# Side-chain changes in a minibinder against the AZC_3085 GGDEF domain

The target is the GGDEF domain of the uncharacterized protein AZC_3085 from Azorhizobium caulinodans.

Target sequence: GAVVLMLRDLGVVKTSFGDDWAEPMIVETANLLSRMLPQEACLGRTGESEFTVVTWQPGAAAELAETLIGRLRSAIESGGRRFYLRVGLGVVERPGDATYLLRDAEMAARDCRDGHLLHFAEH

Starting binder: SSAARRIFPYSEFNRFLFRLAVAKKKRVVLDIDSRELDRLFERYLDYGEDMAELVLELLRSGKYTDEEIVERVKEKIRELEAR

Here is the predicted structure of the unmutated complex.
């Protein structure tokens, strides 16, 4: 399965406040995902505002997405500052070719409302 | 670079590397500074898979810095060019 996380505010933060403010968003997102990464998984940044996790254990992608939603309701601390990450999350729970999984999960994440989880390829 | 400024760069090489790791079902966190690797990938496209396989192997070992990985990729390219 796959989870795609898209940072909703990264572009606006870079334009309005510069890279010094945008970089902590990227770093803290990456750190959070790394700490939560299942044993049999890959984590990578697949776009400017996009992180992807691919997993091989059944249910692991959905479980990760559920945990992320819960965690992201709380502030993230970086450099003595606290901020909230607004994200889109897309989940695909089938085994398959990486290209197919990435495309479908990206579509779901792109269409997601902030704070909501979208499942792609539901039954 | 493990500095916060370069963590998780994105590029065509990083996407290629991610797809390779997924296809091989190998656990990895793709956090390597890829700027120099991007340049090498663009210049030496014919060796792209060889580069990606080496980078993945070295990242999974956990024994190498980003700089050491880049230097080993350059050595591999020189080997391939010498054929």
């Amino acid at each position: 399965g796959a989870v795609v996380l898209m940072l909703r505010d990264l572009g606006v933060v870079k334009t309005s406040f510069g890279d010094d403010w945008a970089e902590p968003m990227i770093v803290e997102t990456a750190n959070l995902l790394s700490r939560m990464l299942p044993q049999e998984a890959c984590l990578g940044r697949t776009g400017e505002s996009e992180f992807t996790v691919v997993t091989w254990q059944p249910g692991a992608a959905a479980e990760l997405a559920e945990t992320l939603i819960g965690r992201l309701r709380s502030a993230i601390e970086s450099g003595g500052r606290r901020f909230y990450l607004r994200v889109g999350l897309g989940v695909v729970e089938r085994p398959g070719d990486a290209t197919y999984l990435l495309r479908d999960a990206e579509m779901a994440a792109r269409d997601c409302r902030d704070g909501h989880l979208l499942h792609f390829a539901e039954h | 670079s493990s500095a916060a400024r370069r963590i998780f760069p994105y590029s065509e090489f990083n996407r290629f590397l991610f797809r390779l790791a997924v296809a091989k079902k190998k656990r990895v966190v793709l956090d390597i500074d890829s700027r120099e690797l991007d340049r090498l990938f663009e210049r030496y496209l014919d060796y792209g898979e060889d580069m990606a396989e080496l980078v993945l192997e070295l990242l999974r070992s956990g024994k190498y810095t980003d700089e050491e990985i880049v230097e080993r990729v350059k050595e591999k390219i020189r080997e391939l060019e010498a054929r």

All structures and binding outcomes here are computed predictions rather than measurements.

## The loop beside target W56

Round 1 takes the starting binder as the reference and changes K to G at position 25 and E to I at position 42. Binder K25 lies against target W56, while binder E42, in the second helix, has no lasting target contact. After these changes, predicted affinity is lower, so neither is kept. G25 only grazes target E40 and W56. Losing the lysine's aliphatic stem against the indole is a plausible cost, though the two changes aren't separated.

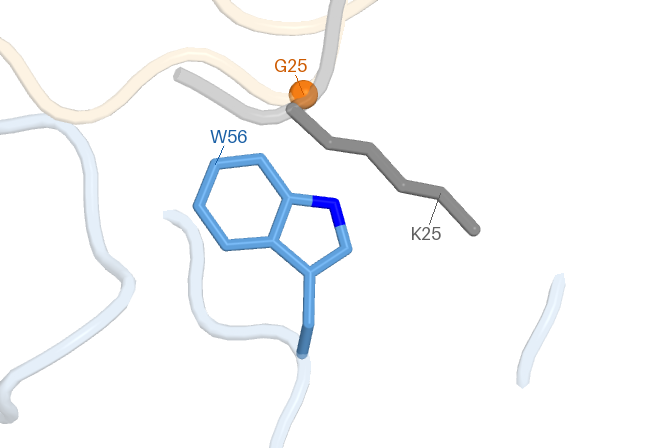
K to G at binder position 25 beside target W56, with the old side chain in gray, the new residue in orange and target residues in blue. These views use one predicted model apiece and draw its polar contacts as dashes; the discussion ignores those that don't recur across predictions.

Round 2 changes R to P at position 27, where the loop arginine touches target L37 and Q39 and hydrogen-bonds to the backbone of P38 and Q39. In the modelled complex, this variant binds more favorably and becomes the reference. P27 rests against target E40, A41 and W56. Proline restricts the backbone, so it may also help align the binder strand that follows, which pairs with target A41 and L43.

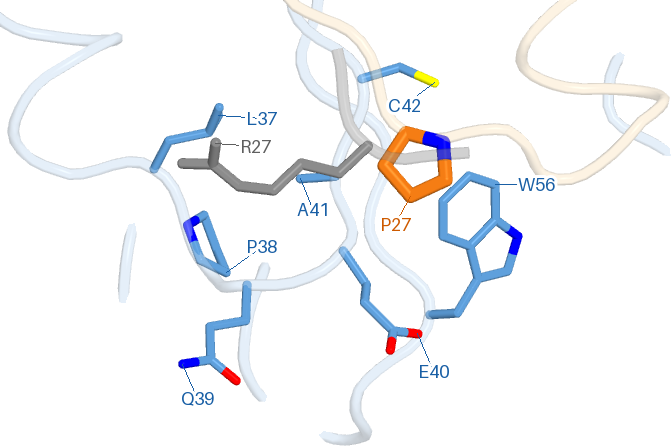
R to P at binder position 27, with target L37 through C42 and W56.

## The first helix and the flanking loops

Round 3 changes R to Y at position 19, a first-helix site that just brushes target T99 and L102. The change is predicted to be about neutral for affinity, and the reference stays. Y19 settles against target L102, but binder I7 loses contact with target V27, so gain and loss may cancel.

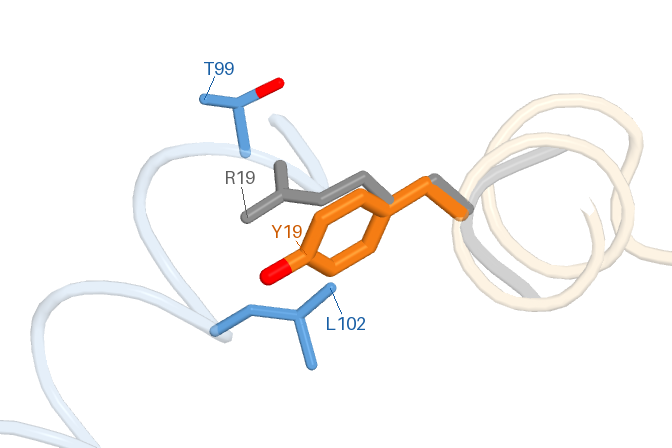
R to Y at binder position 19, with target T99 and L102.

Round 4 changes A to V at position 4, in the N-terminal loop, where the alanine's backbone hydrogen-bonds to target N31. With valine, the binder is expected to bind about as strongly, and A4 stays. V4 makes no persistent target contact, which suggests that the hydrogen bond contributes little.

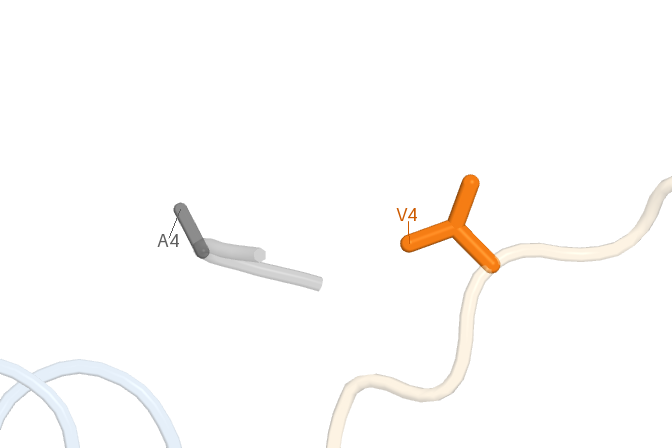
A to V at binder position 4, with the old binder overlaid on the new pose.

Round 5 combines R to V at position 5 with K to Y at position 25. Binder R5 skims target V27 and N31, and K25 leans on target W56. Relative to the reference, the modelled interaction is probably weaker, so both changes are dropped. Y25 still meets target W56, V5 hardly reaches target E23, and binder I7 loses target E23 and V27. The shifted N-terminal loop could be responsible, but neither change is tested alone.

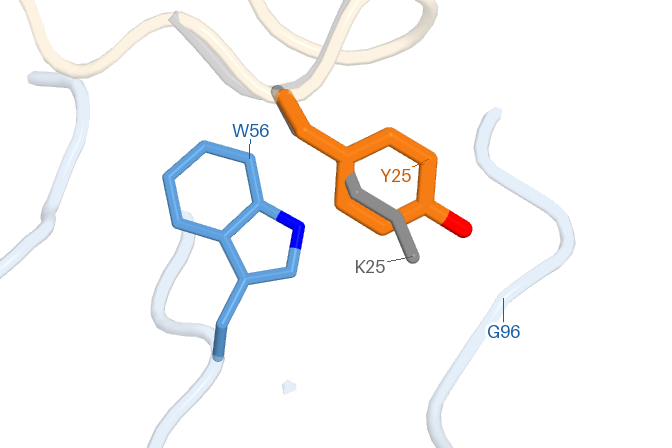
K to Y at binder position 25, with target W56 and G96.

## The strand along target L43

Round 6 changes L to I at position 30 and D to R at position 46. Binder L30 forms a backbone hydrogen bond with target L43, while D46 sits in a loop without a steady target partner. The pair helps predicted binding, and both changes enter the reference. I30 keeps the hydrogen bond and R46 finds no regular partner, so the contacts don't explain the gain. One possibility is that beta-branched isoleucine favors the strand conformation.

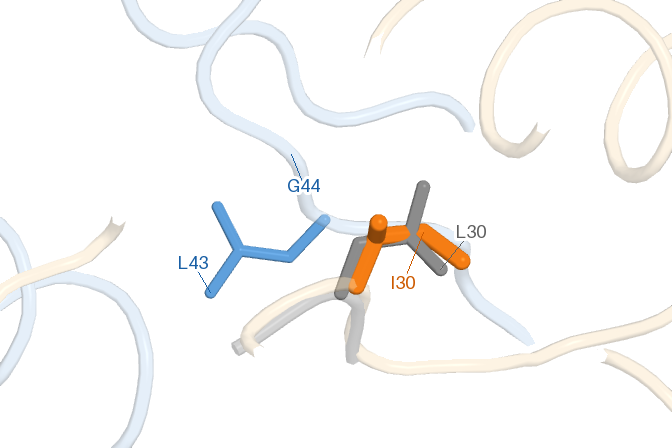
L to I at binder position 30, with target L43 and G44.

Round 7 changes I to Y at position 30, replacing the isoleucine that pairs with target L43. Computed affinity is now far lower, and I30 stays. The backbone hydrogen bond survives, but binder F8 loses contact with target F51. Tyrosine also suits strands, so the likelier problem is its bulk, which may disturb nearby packing.

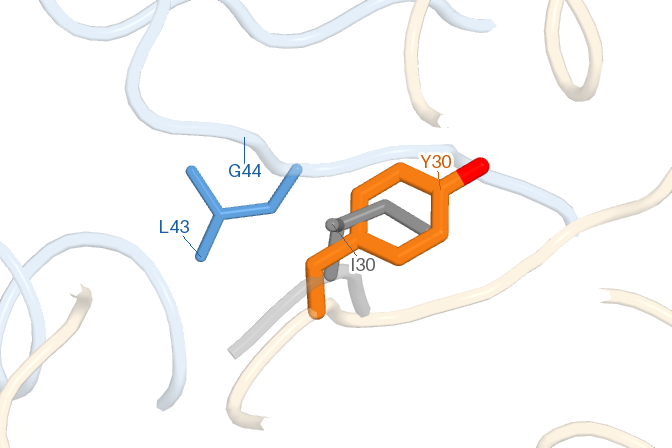
I to Y at binder position 30, with target L43 and G44.

## Side chains over the target's sheet and helices

Round 8 changes I to H at position 7 and F to S at position 18. Binder I7 touches target E23, and F18, on the first helix, covers target C42, L43, G44, T46, T52 and V54. This variant is predicted to bind far less favorably than the reference and is set aside. It can't be placed reliably on the target, so its contacts are unknown. A small polar serine would presumably leave that patch of sheet uncovered, although H7 may contribute too.

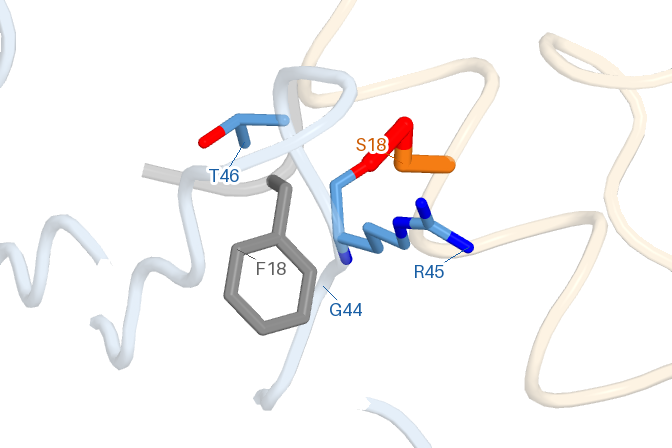
F to S at binder position 18, with target G44, R45 and T46 and the old binder overlaid on the new pose.

Round 9 changes I to A at position 7, K to I at position 25 and T to S at position 65. Of these binder loop residues, I7 contacts target E23, K25 contacts target W56, and T65 has no consistent partner. Together the changes sharply reduce predicted affinity, and none is kept. Again the binding geometry is uncertain. Altering two contacting loops at once may loosen the fit, but no single change can be blamed.

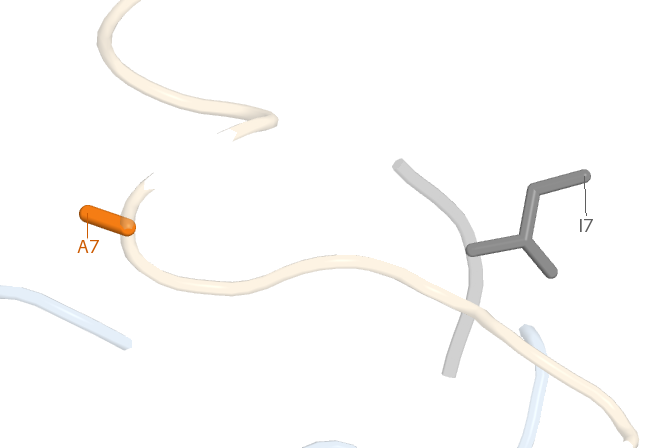
I to A at binder position 7, with the old binder overlaid on the new pose.

Round 10 changes F to R at position 8. Binder F8 nestles among target A30, L43, R45 and F51, and its backbone hydrogen-bonds to R45. Carrying arginine, the binder is predicted to bind slightly less strongly, so F8 stays. R8 makes only glancing contact with target R45, and a positive charge likely suits this mostly hydrophobic site poorly. Binder P9 picks up a backbone hydrogen bond to target R45, perhaps softening the loss.

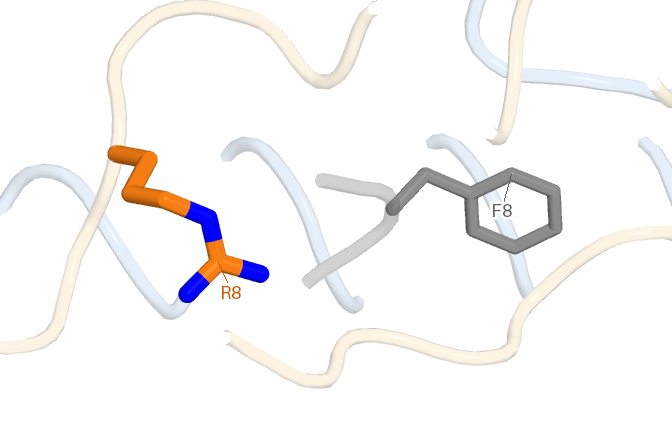
F to R at binder position 8, with the old binder overlaid on the new pose.

Round 11 changes N to T at position 14 and V to A at position 22, both in the first helix. N14 has no stable target contact, whereas V22 fits against target C42, V54 and A98. The pair makes the computed interaction slightly weaker, leaving the reference unchanged. T14 grazes target R45, and A22 retains only target V54. The shorter alanine probably underfills this nonpolar spot, though its effect isn't isolated.

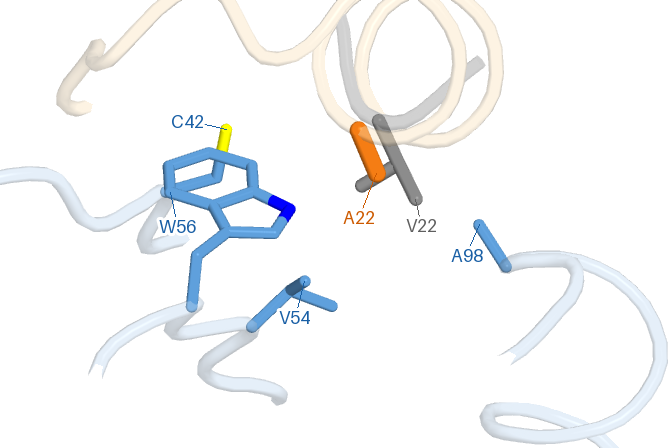
V to A at binder position 22, with target C42, V54, W56 and A98.

## The N-terminal loop near target V27 and R45

Round 12 changes R to I at position 6, where the arginine only skims target V27. This neither helps nor hurts predicted binding appreciably, and it isn't kept. I6 lies against target E23 while binder R5 takes up target V27, suggesting a loop that can trade contacts at little cost.

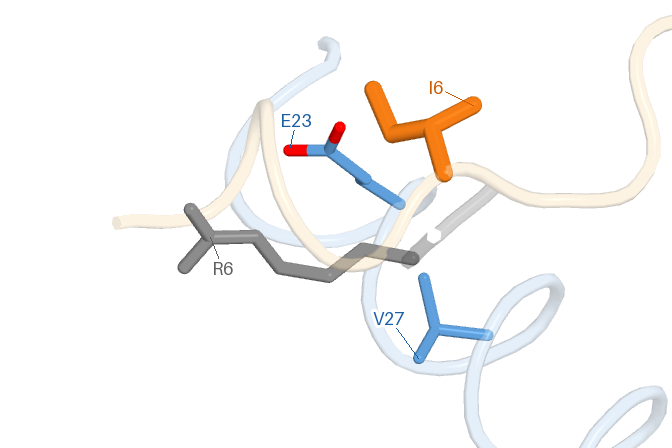
R to I at binder position 6, with target E23 and V27.

Round 13 changes P to E at position 9, which lightly touches target R45. Predicted affinity is about the same, and the reference stays. E9 remains marginal to target R45, forming no salt bridge despite the opposite charges. Binder I7 moves onto target A30, R45 and F51 as F8 gives up A30, L43 and R45, so one hydrophobic side chain may be standing in for another.

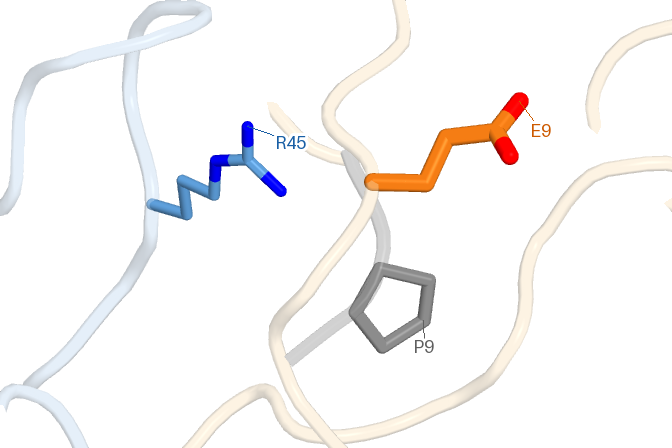
P to E at binder position 9, with target R45.

Round 14 changes P to G at position 9, E to I at position 42 and T to S at position 65. Binder P9 brushes target R45, and the other two have no sustained target contact. In the modelled complex, the variant binds more favorably and becomes the reference. G9 still only grazes target R45, and I42 and S65 gain no steady partners. Binder R15 now lies against target T46, while binder Y10 loses that contact. Glycine might let the loop relax, but the contacts don't show which change matters.

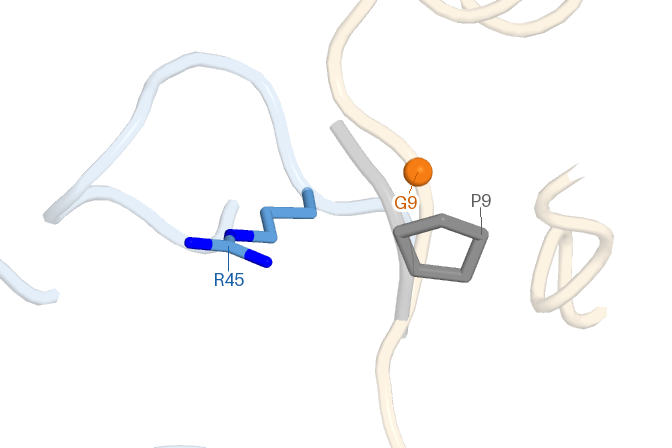
P to G at binder position 9, with target R45.

## The whole interface

The best design comes from round 14 and is predicted to bind far better than the start. It carries P to G at position 9, R to P at 27, L to I at 30, E to I at 42, D to R at 46 and T to S at 65.

Final binder: SSAARRIFGYSEFNRFLFRLAVAKKKPVVIDIDSRELDRLFIRYLRYGEDMAELVLELLRSGKYSDEEIVERVKEKIRELEAR

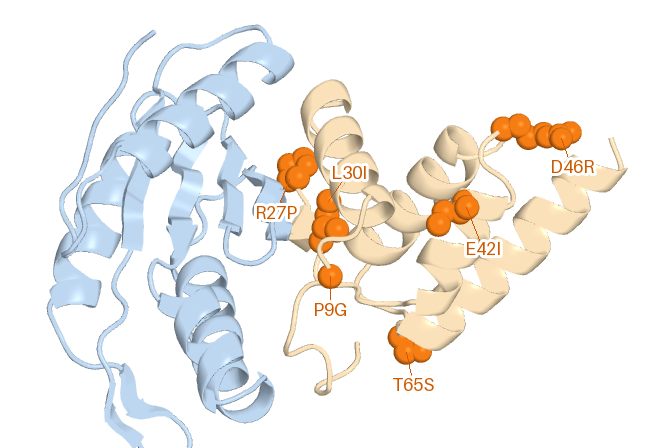
The final complex, with the target in pale blue, the binder in pale orange and side chains that differ from the start as orange spheres.

The predictions favor a binder that pairs its strand at positions 28 to 30 with target A41 and L43 and covers the adjoining surface with hydrophobic side chains. On the binder, that means an aromatic F18 over the sheet, F8 near target A30 and F51, and a valine-sized residue at 22, although the evidence for 18 and 22 comes from combined changes. Proline is favored at 27 and isoleucine fits at 30. Lysine at 25 is worth keeping against target W56, though it is never changed alone. Binder Y10 and V29 also make contact but are untested.

The predictions argue against a bulky ring at binder position 30, more mildly against arginine at 8, and tentatively against shrinking 18 or 22. The single changes tried at 4, 6, 9 and 19 make little computed difference, so those positions appear more permissive.